Reading a nanobody interface with an antibiotic biosynthesis monooxygenase

The starting design is a 121-residue nanobody that lies across a helix of its target, an antibiotic biosynthesis monooxygenase from Roseobacteraceae, and reaches into a neighboring pocket with CDR3. All structures and binding effects here come from computed models, not measurements.

Target: MQDTTQNHVMETVLFKLKDGVTTDAFLKAAEASVTYVENCSGFISRRLSGAAGTQWVETIEWASLADAEAASAGLAAAEGIGDFLAAVDETSVAMHHTQVQLSLR

Starting nanobody: EVQLVESGGGLVQAGGFLRLSCELRGSPLSSYIMAWFRQAPGKEREFVAGMGTSGGYVEFVKGRFTISRDNAKSTVYLQMSSLKPEDTAIYFCARIEPKGRGNWYFQYIYWGRGTQVTVSS

A model of the two together, with the target as the first chain:
């Protein structure tokens, strides 16, 4: 019956962009960052939503908390994410990891 | 005052193994991402392995190097096997912490002094 999501974790990152960063420029940087995250063990899905001048939200579903932590532990070596992180106002960032309790279509 | 104390390096024959240790003094190990990096002569420092606070880990030297931690001893380990001459490098322990609470996008990295590993053919 149930579901393959029993150990799945949602990584939710709330942030704002630095002044002057346009949505188009940020999305181009986000595309360049795809290689690291999507090749991490346990990666399931990523959604990025927001607009320039507003709150941005990135959600990543991981197969486990351990997978999410491994991705964070490897971030110091990640290539291709520099432009993505440079666009983010680092003082605005909040990150949460929560267990998936219910998954519906 | 935070100190990272590496040990366990040395000279080893190709195909051999070593276990590196890194003791974190002055703070609880359980609060930090811990990692190993290495730097060969004339090359940039490169990531080897990292481990998060709940035991999630990543290892870039597939199948040969394993990271682990013992929070009670405040020590992180790198078990190195099937060593090759190209593994010759200074190995650095690193403590990684977020710049803001919960903010792993932006990190401070605190480096140990390093320990030399030399693999002869």
């Amino acid at each position: 019956m149930q579901d393959t999501t029993q150990n799945h974790v949602m990584e939710t990152v709330l942030f704002k962009l630095k002044d002057g960063v346009t949505t188009d420029a940020f999305l181009k940087a986000a595309e360049a960052s795809v290689t690291y995250v999507e090749n991490c063990s346990g990666f399931i899905s990523r959604r990025l939503s927001g607009a320039a001048g507003t709150q941005w939200v990135e959600t990543i579903e991981w197969a486990s908390l351990a997978d999410a932590e491994a991705a964070s532990a490897g971030l110091a070596a990640a290539e291709g994410i520099g432009d993505f992180l440079a666009a983010v106002d680092e003082t605005s960032v909040a990150m949460h990891h929560t267990q998936v309790q219910l998954s519906l279509r | 005052e935070v100190q990272l104390v590496e040990s366990g390096g040395g000279l080893v024959q190709a195909g051999g193994f070593l276990r590196l240790s890194c003791e974190l003094r002055g703070s609880p190990l359980s609060s930090y991402i811990m990692a190993w990096f290495r730097q060969a002569p004339g090359k940039e420092r490169e990531f080897v392995a990292g481990m998060g606070t709940s035991g999630g880990y990543v290892e870039f030297v597939k199948g040969r190097f394993t990271i682990s931690r013992d929070n009670a001893k405040s020590t992180v380990y790198l078990q190195m096997s099937s060593l090759k001459p190209e593994d010759t490098a200074i190995y650095f322990c690193a403590r990684i912490e977020p710049k803001g609470r919960g903010n792993w996008y932006f990190q401070y990295i605190y480096w140990g002094r390093g320990t030399q590993v030399t693999v002869s053919s």

Numbering is sequential along each chain, not an antibody scheme. The binder's Ile33, Phe47, Val58 and Phe60 cover the target helix from Ala70 to Ala77, while its Thr53 and Ser54 hydrogen-bond to target Glu69. In CDR3, Trp104, Tyr105 and Phe106 pack against a largely hydrophobic surface. Each round changes the parent, meaning the best design so far.

Round 1 makes p.Lys99Ser in CDR3, and the variant ranks far lower. Lys99 only grazes target Glu90, but with serine no reliable complex is predicted. Losing an attraction between opposite charges may contribute.

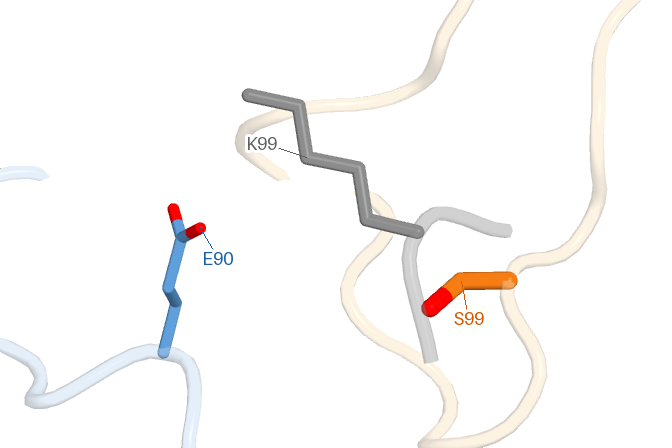
p.Lys99Ser laid onto the parent's pose near target Glu90, with the old side chain gray, the new one orange and target residues blue. These views use one predicted model apiece and draw its polar contacts as dashes; a bond that most other predictions lack is treated as absent in the text.

Round 2, p.Phe106Tyr in CDR3, is computed to be strongly unfavorable. Phenylalanine rests against target Leu85, Val88, Glu90 and Val93, whereas the tyrosine variant cannot be placed with confidence. The added hydroxyl may be hard to fit into this mostly nonpolar patch.

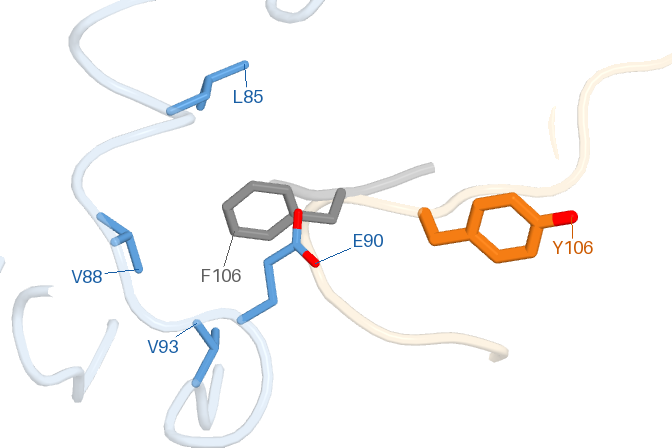
p.Phe106Tyr with target Leu85, Val88, Glu90 and Val93.

With p.Tyr57Phe in CDR2, round 3 is expected to give a much weaker binder. Tyr57 just brushes target Ala66 and Ala70, yet removing its hydroxyl leaves the binding mode uncertain. Those light contacts don't explain the drop.

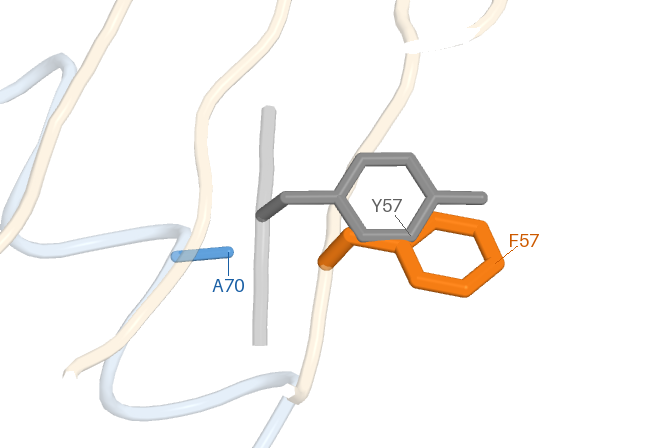
p.Tyr57Phe beside target Ala70.

Round 4 tries p.Phe106Leu, which ranks far lower. No dependable pose replaces the ring's packing around target Leu85 and Val88. Leucine is hydrophobic too, so the size and flat shape of phenylalanine probably matter.

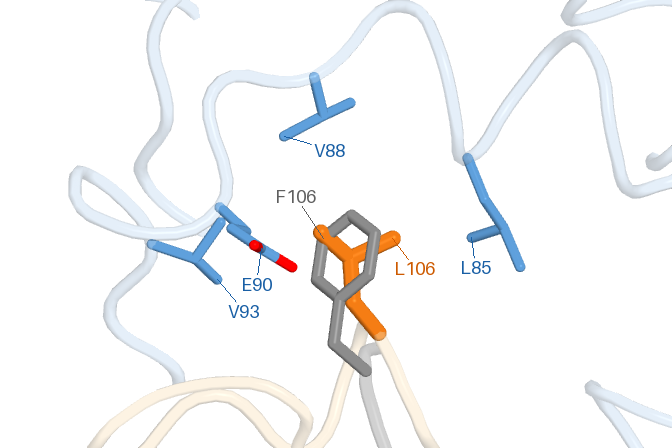
p.Phe106Leu with target Leu85, Val88, Glu90 and Val93.

In round 5, p.Gly100Ser in CDR3, the modelled interface improves and the variant becomes the parent. Neither residue touches the target consistently, but binder Phe47, Thr53 and Phe60 gain packing against target Tyr36, Glu69 and Asn39, respectively. Serine is less flexible than glycine and may help by steadying the loop.

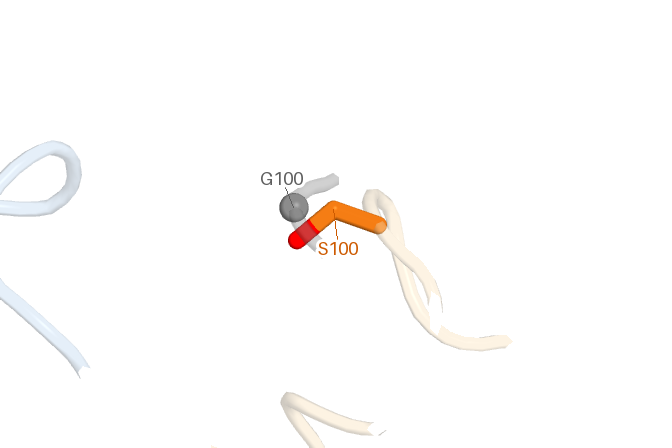
p.Gly100Ser, with no target residue close enough to draw.

Round 6, p.Tyr105Trp in CDR3, is computed to be favorable and is carried forward. Tryptophan keeps tyrosine's contacts with target Val13, Phe15, Phe84, Leu85 and Met95, adds Val88 and gives up a hydrogen bond to Glu58. Fuller occupation of the hydrophobic pocket seems to outweigh that bond. Elsewhere, binder Lys62 gains a hydrogen bond to the backbone of target Asn39 and binder Gln107 meets target Leu75, while binder Phe106 leaves target Val93.

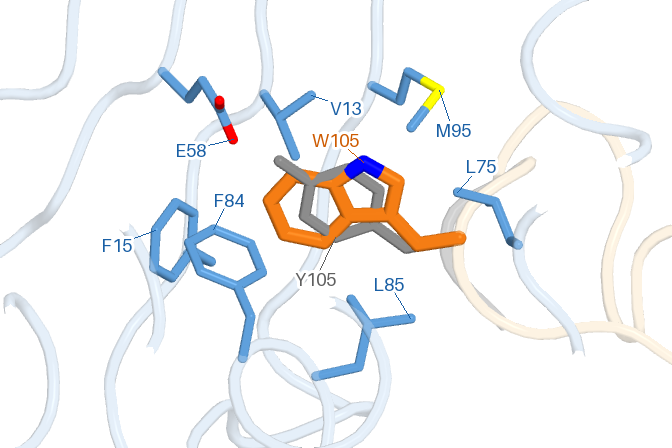
p.Tyr105Trp among target Val13, Phe15, Glu58, Leu75, Phe84, Leu85 and Met95.

Round 7 makes p.Trp105Arg and ranks lower. Arginine forms salt bridges with target Glu11 and Glu58 in place of the ring's packing, and binder Trp104 loses contact with target Ala68 and Glu69. Charge pairing apparently does not repay the lost packing and the cost of taking charged groups out of water.

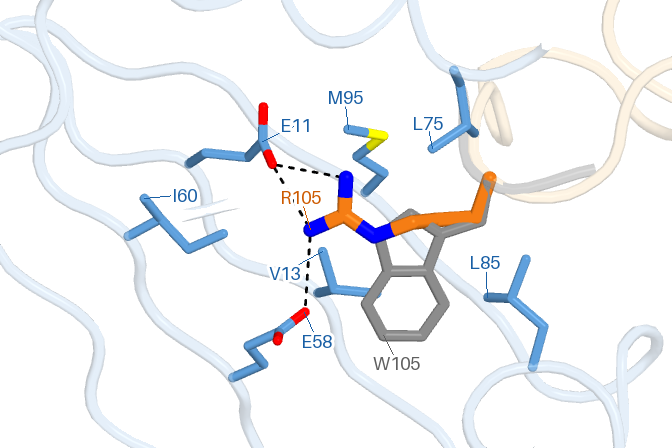
p.Trp105Arg with target Glu11, Val13, Glu58, Leu85 and Met95.

Round 8, p.Trp104Ile in CDR3, ranks about level with the parent and is not kept. Tryptophan spans target Ala68, Glu69, Ser72, Met95 and His97, while isoleucine reaches only Ser72 and Met95. That shared core may be all this position needs.

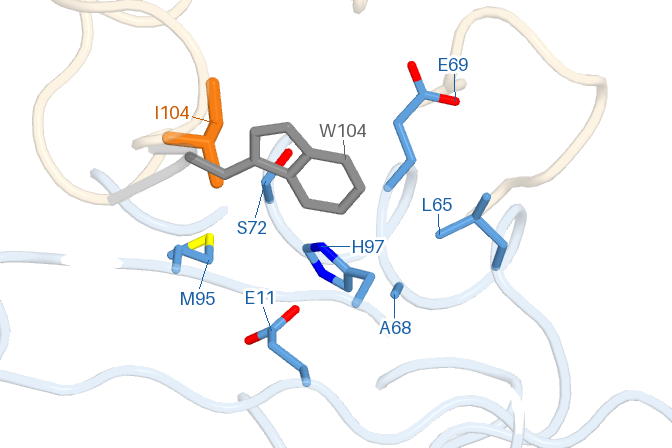
p.Trp104Ile with target Ala68, Glu69, Ser72, Met95 and His97.

Round 9 introduces p.Tyr57Lys, which is expected to give a stronger binder and joins the parent. Both side chains only skim target Ser41 and Ala70, and the hydrogen bond from binder Lys62 to target Asn39 disappears. The contacts leave this gain unexplained.

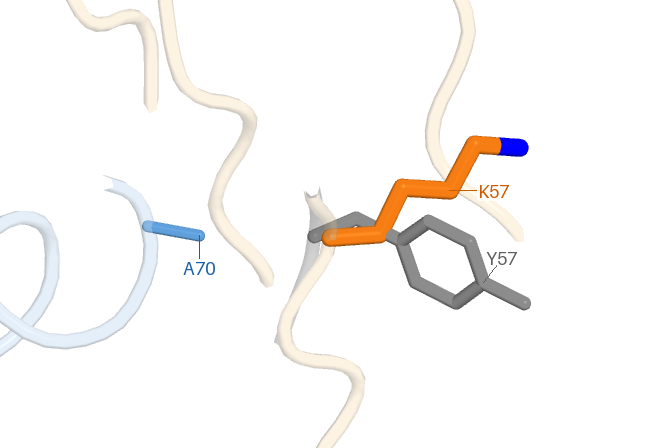
p.Tyr57Lys beside target Ala70.

Round 10 follows with p.Lys57Thr, computed to be strongly unfavorable. Lysine's faint contact with target Ser41 and Ala70 gives way to an uncertain pose. Lysine and tyrosine both carry a polar tip far from the backbone, unlike threonine or phenylalanine, but whether that matters is a guess.

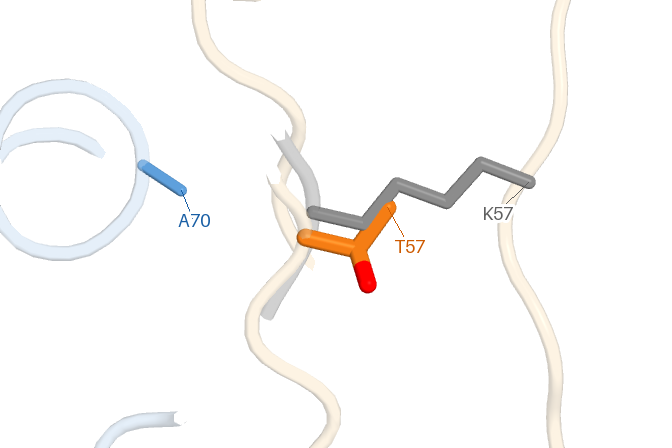
p.Lys57Thr beside target Ala70.

With p.Thr53Gly in CDR2, the modelled interface deteriorates sharply in round 11. The backbone hydrogen bond to target Glu69 survives, but the side chain's bond and packing go, and binder Phe47 loses target Tyr36. Threonine probably anchors this loop by offering both a hydroxyl and some bulk to the glutamate.

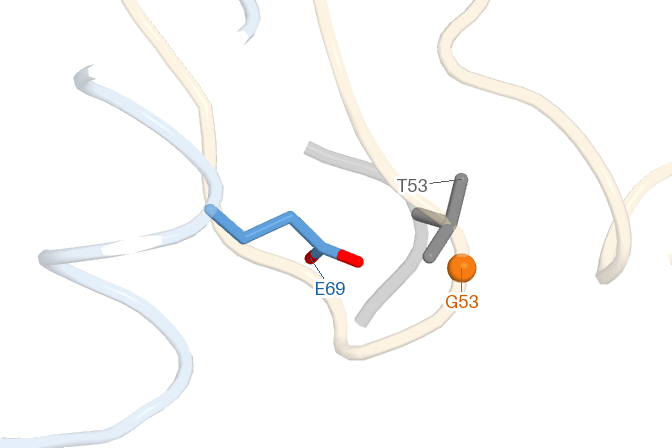
p.Thr53Gly beside target Glu69.

Round 12, p.Phe106Trp, ranks far lower. The parent's ring lies against target Leu85, Val88 and Glu90, and the larger one yields no trustworthy complex. Together with tyrosine and leucine, this suggests a patch closely matched to phenylalanine.

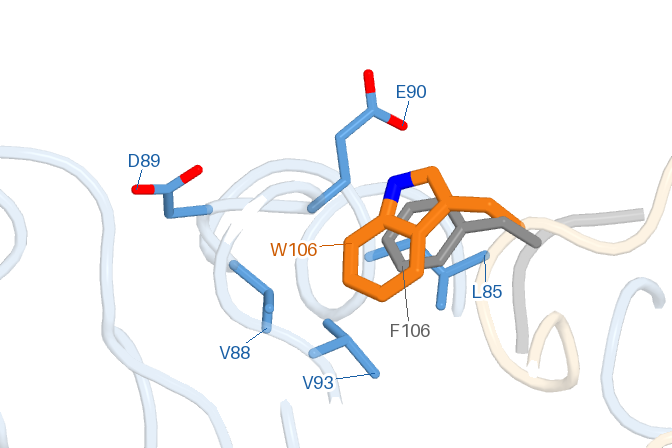
p.Phe106Trp with target Leu85, Val88, Asp89, Glu90 and Val93.

Round 13 makes p.Gly56Leu in CDR2, and a much weaker binder is expected. Glycine sits just within reach of target Ala66 and Ala70, and with leucine the model finds no convincing placement. There may be no room for a side chain, or the loop may need glycine's backbone freedom.

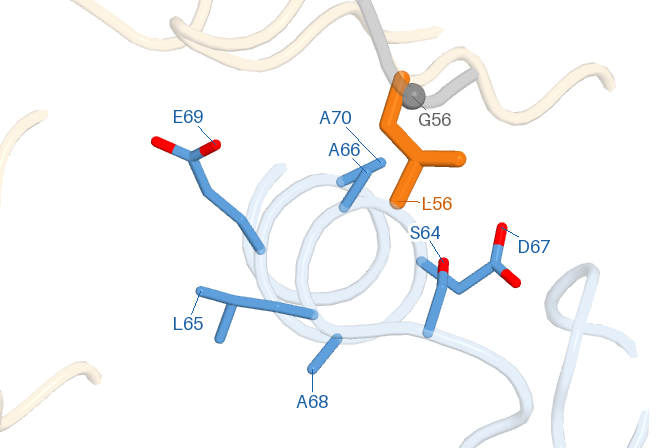
p.Gly56Leu laid onto the parent's pose, with target Ser64 through Ala70.

In round 14, p.Gly56Trp is computed to be highly unfavorable. Unlike glycine, tryptophan packs against target Glu69 and hydrogen-bonds to it. However, binder Ile33 loses target Glu69 and Ala73, binder Phe47 loses target Tyr36, and binder Glu44 approaches the like-charged target Glu79. The local gain seems to come from shifting the whole nanobody.

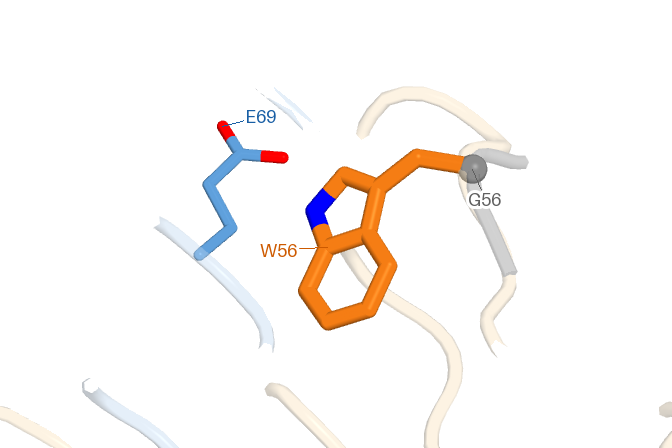
p.Gly56Trp near target Glu69, with the parent laid onto the new pose.

Round 15, p.Ala35Val in CDR1, ranks far lower. Either residue makes only marginal contact with target Ala73, but the surroundings rearrange: binder Ile33 trades target Glu69 for Ser72, and binder Phe47 trades target Tyr36 for Ala77. The branched side chain may nudge its neighbors out of position.

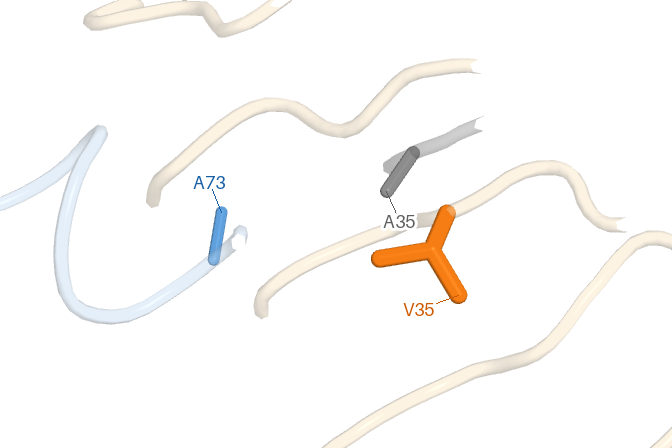
p.Ala35Val beside target Ala73.

Round 16 brings p.Gly52Pro in CDR2, and the modelled interface deteriorates greatly. Proline turns a glancing contact with target Glu69 into packing, but binder Thr53 stops packing there, and binder Ile33 and Phe47 lose target Ala73 and Tyr36, respectively. Its rigid ring plausibly distorts the loop.

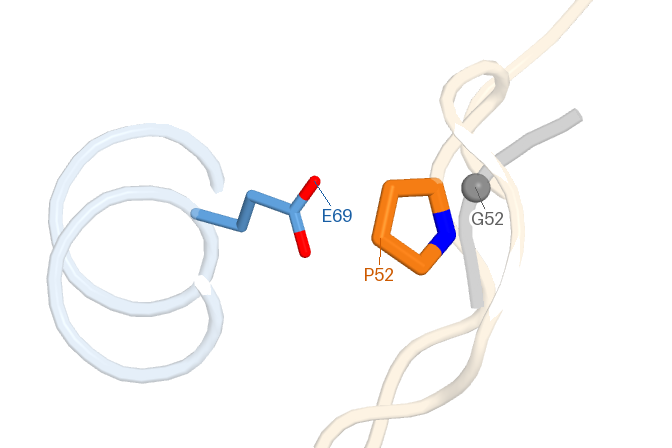
p.Gly52Pro near target Glu69, with the parent laid onto the new pose.

Round 17, p.Gly50Arg in CDR2, is expected to give a far weaker binder. Glycine lightly meets target Ala73, while arginine leaves no well-defined complex. A long, charged side chain probably cannot fit so close to the helix.

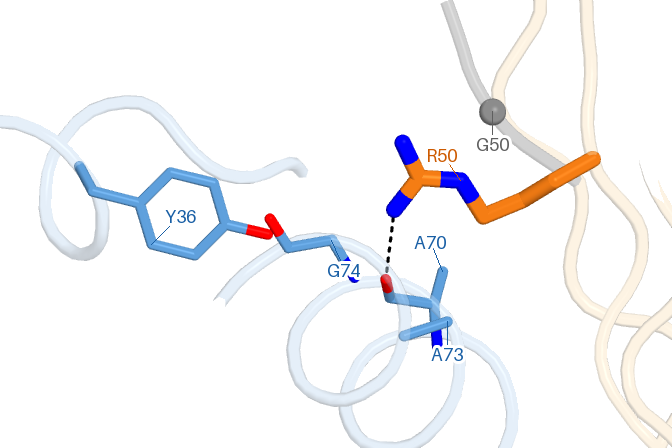
p.Gly50Arg with target Tyr36, Ala70, Ala73 and Gly74.

Round 18 tries p.Ile109Met in CDR3, which ranks far lower. Methionine packs against target Ala76, which isoleucine hardly reaches, so the contacts don't account for the loss.

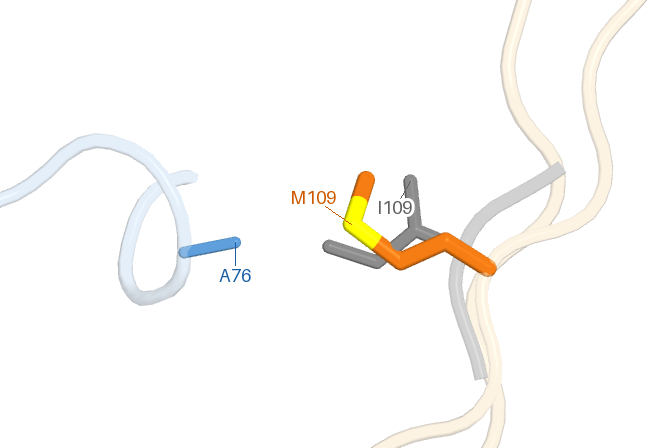
p.Ile109Met beside target Ala76.

The best design carries p.Tyr57Lys, p.Gly100Ser and p.Tyr105Trp. It ranks far higher than the start, and its interface is predicted with confidence.

Final nanobody: EVQLVESGGGLVQAGGFLRLSCELRGSPLSSYIMAWFRQAPGKEREFVAGMGTSGGKVEFVKGRFTISRDNAKSTVYLQMSSLKPEDTAIYFCARIEPKSRGNWWFQYIYWGRGTQVTVSS

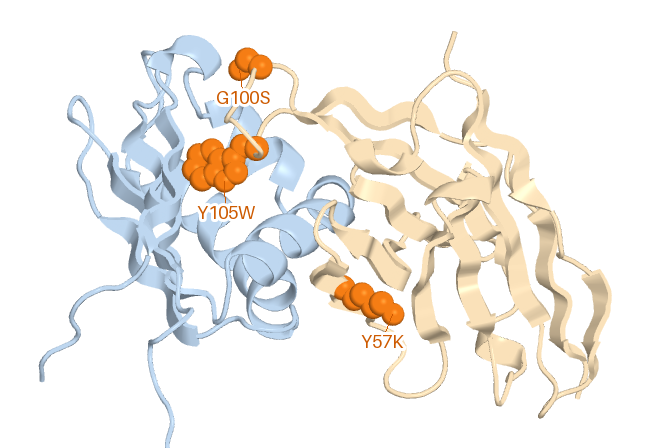
The final complex, with the target pale blue, the binder pale orange and the side chains that differ from the start as orange spheres.

Against this target, the predictions favor a hydrophobic CDR3 anchor: tryptophan at binder position 105 in the pocket around target Val13, Phe15 and Phe84, and specifically phenylalanine at 106 against target Leu85 and Val88. Binder position 104 accepts tryptophan or isoleucine. Along the helix they favor binder Thr53 bonded to target Glu69, with binder Ile33 and Phe47 left undisturbed. The binder's Lys57 and Ser100 help in the models despite little or no direct contact.

They argue against arginine in the pocket, even with salt bridges available, and against bulkier residues at binder Ala35, Gly50, Gly52 and Gly56, or methionine at 109. An added contact at the changed residue is a poor guide on its own, so check what the rest of the interface gives up for it.